# Minibinder mutations against a hemerythrin-like domain protein

The target is a hemerythrin-like domain-containing protein from a mine drainage metagenome.

Target sequence: MSEGLEVLRGEHRRILEVFDRFEQRCALPTEPPPEYVDDILEFIQIYIDANHHGKEERALFRATDAHPWLNGFALLLNEQHEEGRGLVRSIVCARDRGQSGITELRAYVEYLREHIARENEAVFVTMEQALDEDSSNDLATRFAEIEREVIGRWQIAEPDEEHRPIGDLRRWGSLLASS

Starting binder sequence: MKTKVEKIEEIIEKIFQKLFKKILEKYRKKKKKGKSPNSFAAFDLFLALQRIFLKLMKKIKKAEK

Backbone model:
């Protein structure tokens, strides 16, 4: 498995873990507090959109330009990213109106699960077969650069953890903590 | 110099590229009209065509022998 694609697959697993925990919390008799929804929303905006989708849009999908059918997948995945951004705006709108945002967040979670499955099935599987070791290492380097940029731009790392992977930052503690 | 098999493969690749482009054009046209086309359905059609393409390319290479 290529190092670069494993970065993205690892991020999918972390995203799905956050989603699983959210859904488990929603199965309880009491509604999740709005602070929890706001924490997940921040995770979506920074970890998922700026970081994960940013890596895909700025580096991975650029590697598909020479592959007509991979490029077509990338264009449709970009459309799914934009549709997801629309769902995020619905969460923000609900929260701005003083509503829980839980219905909107559930819709986003369902949507993104379907999106992730398609990335894993079509693009990552095919890219694994097409990438040589040099291309895979280039992607991993580019992903690390993008990750550092996101951490700095959004100021989400404490000074003593600035070199840690974005998924390991204390900022996500309540969402990504090991059980 | 391209072989006969390589020339046939290029023709088939061009045909499938055109089909892929048409799927994307139909999707974008519906979005531009304010409709809400299903991006998953378009993606799944794209995937089905890719699978047909790959099977066809394998058969063509097998027939070379």
């Amino acid at each position: 498995m290529s190092e670069g694609l494993e970065v993205l697959r690892g991020e999918h697993r972390r995203i799905l873990e956050v989603f699983d925990r959210f859904e488990q919390r929603c199965a309880l008799p009491t509604e999740p507090p709005p602070e929890y929804v706001d924490d997940i929303l921040e995770f979506i905006q920074i970890y998922i959109d700026a970081n994960h989708h940013g890596k895909e849009e700025r580096a991975l999908f650029r590697a598909t330009d020479a592959h007509p059918w991979l490029n077509g997948f990338a264009l449709l995945l970009n459309e799914q990213h934009e549709e997801g951004r629309g769902l995020v705006r619905s969460i923000v709108c609900a929260r701005d109106r003083g509503q829980s945002g839980i219905t909107e967040l559930r819709a986003y979670v369902e949507y993104l699960r379907e999106h992730i499955a398609r990335e894993n099935e079509a693009v990552f599987v095919t890219m694994e077969q097409a990438l040589d070791e040099d291309s895979s290492n280039d992607l991993a380097t580019r992903f690390a650069e993008i990750e550092r940029e996101v951490i700095g731009r959004w100021q989400i790392a404490e000074p003593d953890e600035e070199h840690r992977p974005i998924g390991d930052l204390r900022r996500w503690g309540s969402l990504l903590a090991s059980s | 110099m391209k072989t006969k098999v390589e020339k046939i493969e290029e023709i088939i690749e061009k045909i499938f590229q055109k089909l892929f482009k048409k799927i994307l054009e139909k999707y974008r046209k519906k979005k531009k009209k304010g409709k809400s086309p299903n991006s998953f359905a378009a993606f799944d059609l794209f995937l089905a065509l890719q699978r047909i393409f790959l099977k066809l390319m394998k058969k063509i290479k097998k027939a070379e022998k």

All structures and outcomes here are computed predictions, and none has been tested experimentally.

## Round 1: Leu47→Ile

Leu47→Ile, in the binder's second helix, is predicted to be harmful. Both side chains rest against target Phe73 and Ala122, but binder Phe43 loses touch with Ala122, and binder Arg51 loses its salt bridge to target Glu121. Isoleucine branches closer to the backbone, which may disturb its neighbours' fit. The starting design is kept.

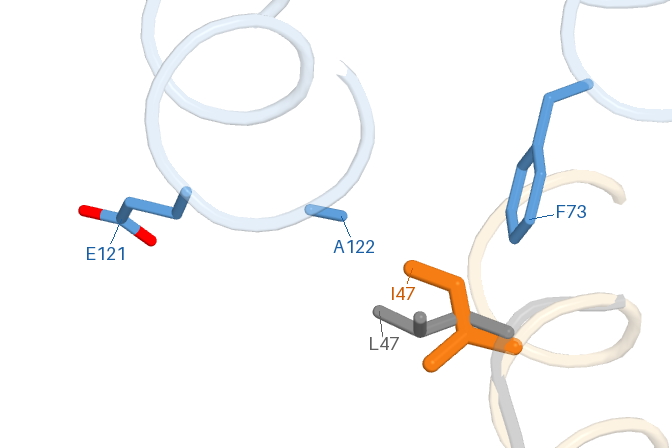
Leu47→Ile beside Phe73, Glu121 and Ala122, with the old side chain gray, the new one orange and target residues blue. Dashes in these pictures mark polar contacts in a single prediction; some don't hold up in repeat predictions, and the text doesn't count them.

## Round 2: Phe20→Val

Phe20→Val, in the first helix, is expected to help and is carried forward. The phenylalanine lies against target Trp69, whereas valine only grazes target Asn71 and Gly72. Binder Glu13 and Phe16 now reach Trp69, and Glu13 also meets target Pro68. Binder Gln17 loses its packing against Pro68, and binder Tyr27 its hydrogen bond to target Glu83. Removing the ring may let the helix settle differently around the bulky tryptophan.

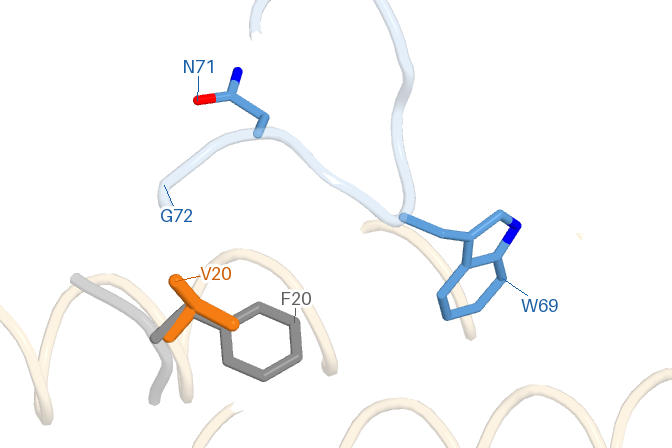
Phe20→Val with target Trp69, Asn71 and Gly72.

## Round 3: Phe43→Leu

With Phe43→Leu, the binder is predicted to bind worse than the best design so far. The second-helix ring sits among target Phe73, Leu76, Leu77, Arg118, Ala122 and Val123. Leucine no longer reaches Leu77 or Ala122, so it seems too small for this mostly nonpolar pocket. Phe43 stays.

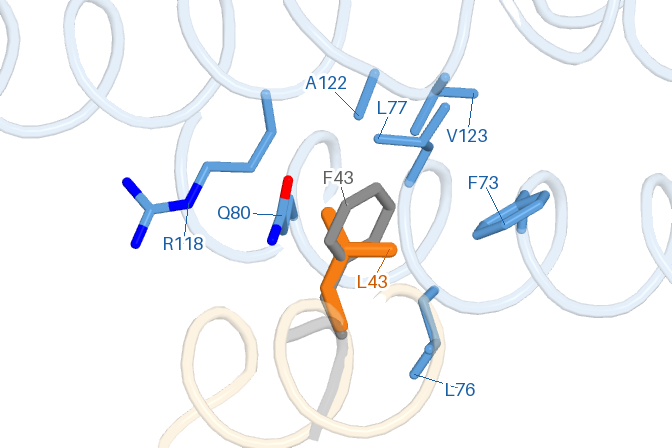
Phe43→Leu amid target Phe73, Leu76, Leu77, Gln80, Arg118, Ala122 and Val123.

## Round 4: Gln17→Ala, Tyr27→Phe and Phe46→Ile

Together, Gln17→Ala, Tyr27→Phe and Phe46→Ile are predicted to stabilize the complex, and all three are kept. In the first helix, alanine gives up Gln17's faint contact with target Pro68. Phe27 packs against target Leu76 and Glu79 as tyrosine does, but lacks the hydroxyl that hydrogen-bonds to Glu79.

In the second helix, Phe46 lies against target Asn71, Gly72 and Phe73, while isoleucine meets Trp69 and Phe73. Binder Val20, Leu49 and Gln50 also come to rest on Trp69, although Gln50 loses a hydrogen bond to its backbone and binder Glu13 leaves Pro68 and Trp69. Better enclosure of the tryptophan may explain the gain, but no single mutation can be credited.

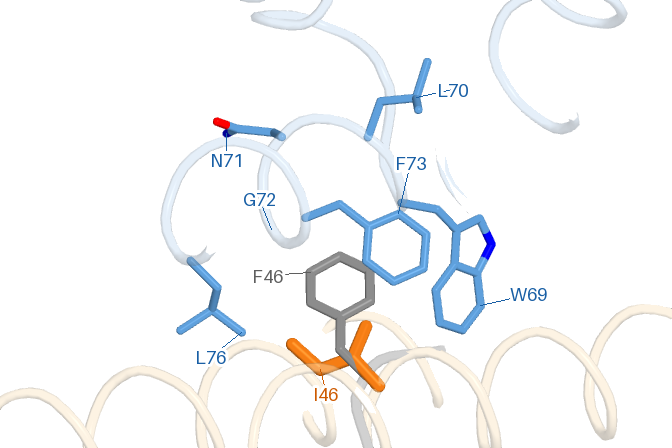
Phe46→Ile near target Trp69, Leu70, Asn71, Gly72, Phe73 and Leu76.

## Round 5: Phe53→Leu

Phe53→Leu is expected to hurt and is not adopted. Either residue at this second-helix position touches target Trp69, so the contacts do not explain the difference. A flat aromatic face may suit the tryptophan better.

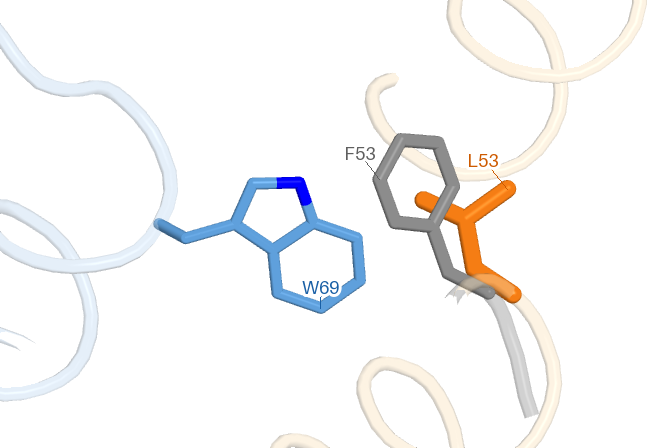
Phe53→Leu next to target Trp69.

## Round 6: Phe43→Leu

On the updated binder, Phe43→Leu is predicted to destabilize the complex. Leucine holds on to target Phe73, Leu76 and Arg118 but falls short of Leu77, Ala122 and Val123. A new hydrogen bond from binder Ser39 to target Gln80 apparently cannot make up for the emptier pocket, and the mutation is dropped.

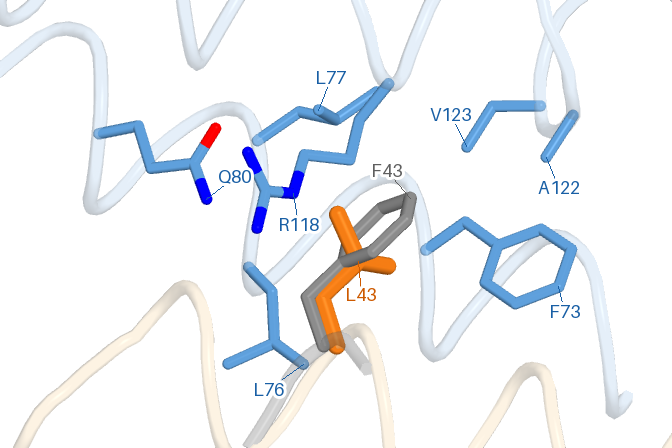
Phe43→Leu with target Phe73, Leu76, Leu77, Gln80, Arg118, Ala122 and Val123.

## Round 7: Leu47→Ile

Leu47→Ile is predicted to bind worse than the best design so far. Contacts with target Phe73 and Ala122 survive, but binder Phe43 parts from Ala122, as in round 1. The recurrence suggests that leucine's shape helps seat the neighbouring ring, and Leu47 remains.

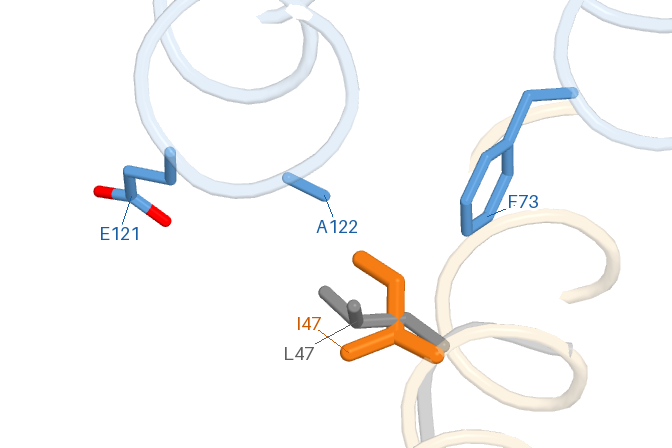
Leu47→Ile alongside target Phe73, Glu121 and Ala122.

## Round 8: Arg51→Gln

Arg51→Gln is predicted to be harmless, though no improvement. Neither side chain makes a lasting target contact from this second-helix position here, so removing the positive charge appears to cost little. Arginine is retained.

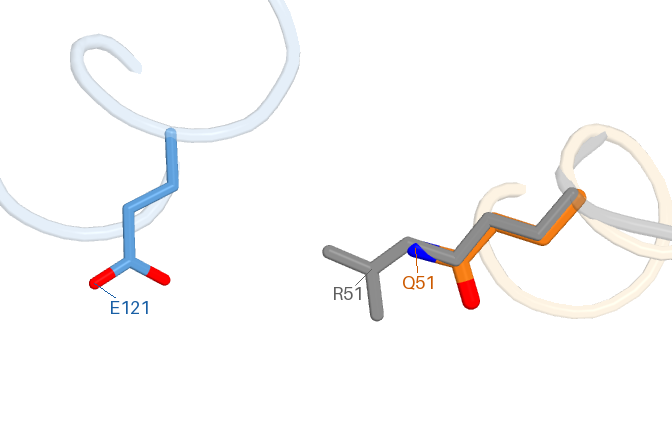
Arg51→Gln and target Glu121.

## Round 9: Val5→Ala

Val5→Ala is expected to make little difference. The position lies near the start of the first helix, where neither residue engages the target consistently. The best design so far is unchanged.

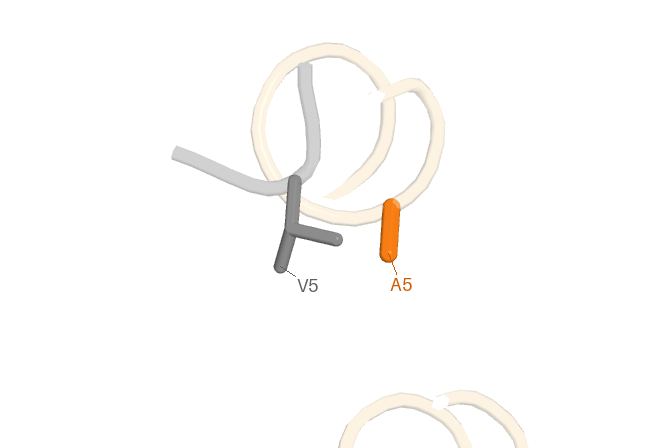
Val5→Ala, with no target residue close enough to be drawn.

## Round 10: Arg28→Leu, Phe43→Gln and Phe53→Tyr

The combination of Arg28→Leu, Phe43→Gln and Phe53→Tyr is predicted to be very harmful and is discarded. In the first helix, Leu28 packs against target Leu75, which arginine only brushes. Tyr53 keeps the contact with target Trp69. Gln43 hydrogen-bonds to target Gln80 and still touches Phe73, Leu76 and Arg118, but abandons Leu77, Ala122 and Val123. Binder Gln50 also loses target Phe73. A polar amide in the nonpolar pocket is a plausible cause, though this round cannot separate the mutations.

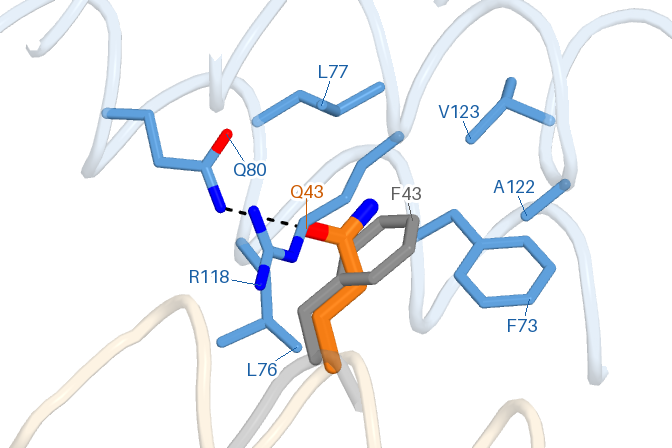
Phe43→Gln among target Phe73, Leu76, Leu77, Gln80, Arg118, Ala122 and Val123.

## Round 11: Arg28→Phe

Arg28→Phe is predicted to be helpful and joins the best design so far. Where arginine only skims target Leu75, the ring lies against both Leu75 and Glu79. It probably extends the nonpolar interface by covering the leucine and the carbon portion of the glutamate.

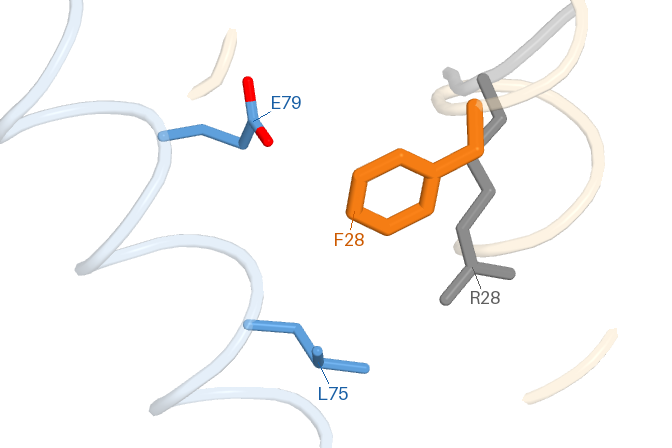
Arg28→Phe with target Leu75 and Glu79.

## Round 12: Phe43→Gln

Alone, Phe43→Gln is predicted to destabilize the complex severely. Glutamine hydrogen-bonds to target Gln80 and leans on Arg118, but loses Phe73, Leu76, Leu77, Ala122 and Val123. Binder Gln50 exchanges its packing against target Phe73 for Thr126. The hydrogen bond seems a poor replacement for a buried ring, and this mutation could account for much of the loss in round 10. Phe43 is kept.

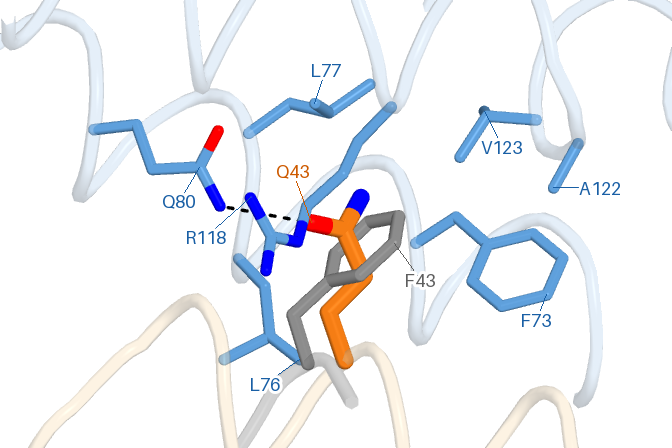
Phe43→Gln shown with target Phe73, Leu76, Leu77, Gln80, Arg118, Ala122 and Val123.

## Round 13: Arg51→Gln

Arg51→Gln is predicted to be roughly neutral and is not taken up. In the best design so far, arginine forms a salt bridge with target Glu121, while glutamine has no stable partner. That bridge comes and goes between models and appears to contribute little, as is common for charge pairs exposed to water.

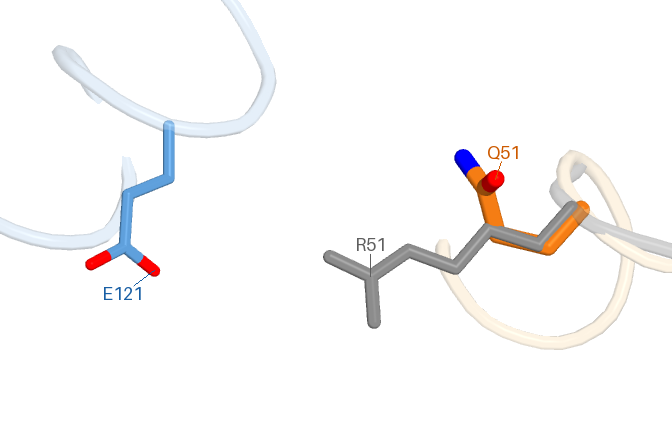
Arg51→Gln near target Glu121.

## Round 14: Phe27→Tyr, Gln50→Asn and Phe53→Leu

With Phe27→Tyr, Gln50→Asn and Phe53→Leu, the binder is predicted to bind worse, so none is kept. Tyr27 preserves the packing against target Leu76 and Glu79 and adds a hydrogen bond to Glu79. In the second helix, Gln50 touches target Trp69 and Phe73 and hydrogen-bonds to Thr126, whereas the shorter asparagine reaches only Trp69. Leu53 stays against Trp69. Since Phe53→Leu is unfavorable alone in round 5, the effects of the other two remain uncertain.

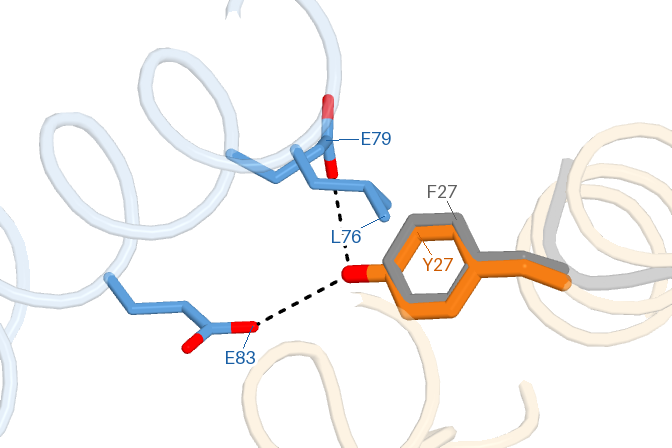
Phe27→Tyr beside target Leu76, Glu79 and Glu83.

## Round 15: Phe53→Leu

By itself, Phe53→Leu is expected to hurt, and Phe53 stays. Both residues contact target Trp69, leaving no lost contact to explain the result. Its agreement with round 5 suggests a preference for the larger aromatic surface.

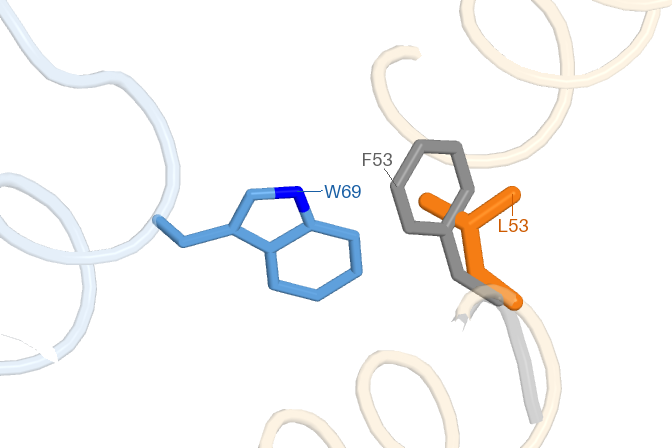
Phe53→Leu against target Trp69.

## Round 16: Gln50→Val

Gln50→Val is predicted to be harmful and is set aside. Valine packs against target Trp69, Phe73 and Thr126 but cannot make glutamine's hydrogen bond to Thr126. Binder Ile46 and Leu49 also lose Trp69. Glutamine's length and polar tip may both matter, bridging the aromatic patch and the threonine without disturbing nearby packing.

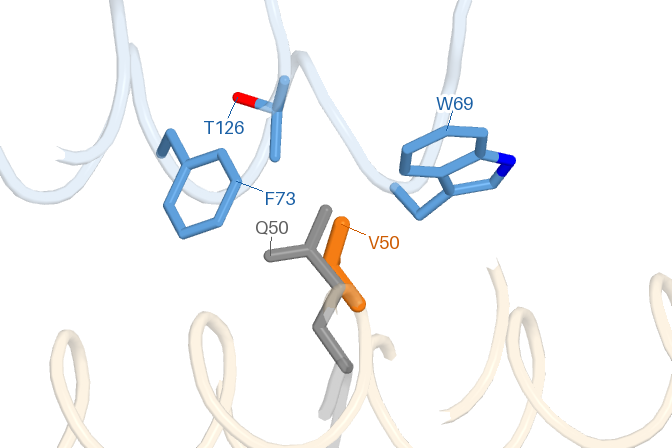
Gln50→Val with target Trp69, Phe73 and Thr126.

## The resulting design

The best design overall comes from round 11 and carries Gln17→Ala, Phe20→Val, Tyr27→Phe, Arg28→Phe and Phe46→Ile. It is predicted to bind far better than the starting design, and its interface is modelled with confidence.

Final binder sequence: MKTKVEKIEEIIEKIFAKLVKKILEKFFKKKKKGKSPNSFAAFDLILALQRIFLKLMKKIKKAEK

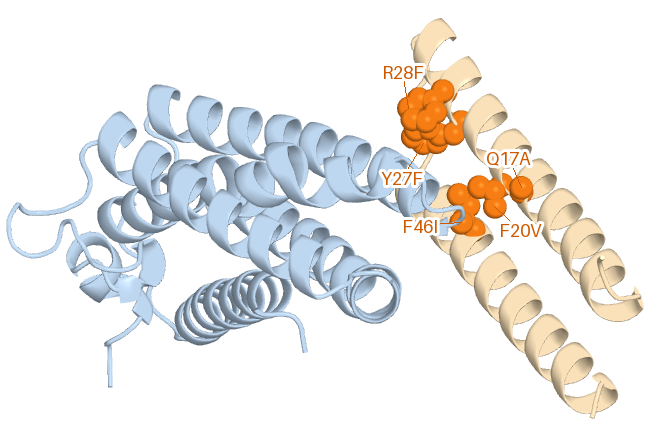
The whole final complex, with the target pale blue, the binder pale orange and side chains that differ from the start as orange spheres.

## What this target wants from a binder

The predictions favor a largely nonpolar face anchored by binder Phe43, whose ring fills the pocket of target Phe73, Leu76, Leu77, Arg118, Ala122 and Val123. Next to it, they favor leucine at binder position 47.

Target Trp69 is surrounded by binder Phe16, Val20, Ile46, Leu49, Gln50 and Phe53. The preferred pattern is a small side chain at 20, an aromatic ring at 53 and a long polar residue at 50 that can reach target Thr126. Binder Phe28 is favored over arginine against target Leu75 and Glu79. Ala17, Phe27 and Ile46 are supported only as a set.

Binder Phe40 lies against target Gln80, Tyr111, Glu114, His115 and Arg118, and binder Leu24 and Ala42 meet target Leu76. Binder Lys31 and Asp44 form salt bridges with target Glu79 and Arg118, respectively. These positions are never varied, so their importance is untested. Binder positions 5 and 51 tolerate the substitutions tried.

The predictions argue against isoleucine at 47, valine at 50, leucine at 43 or 53 and, most strongly, trading the ring at 43 for polar glutamine.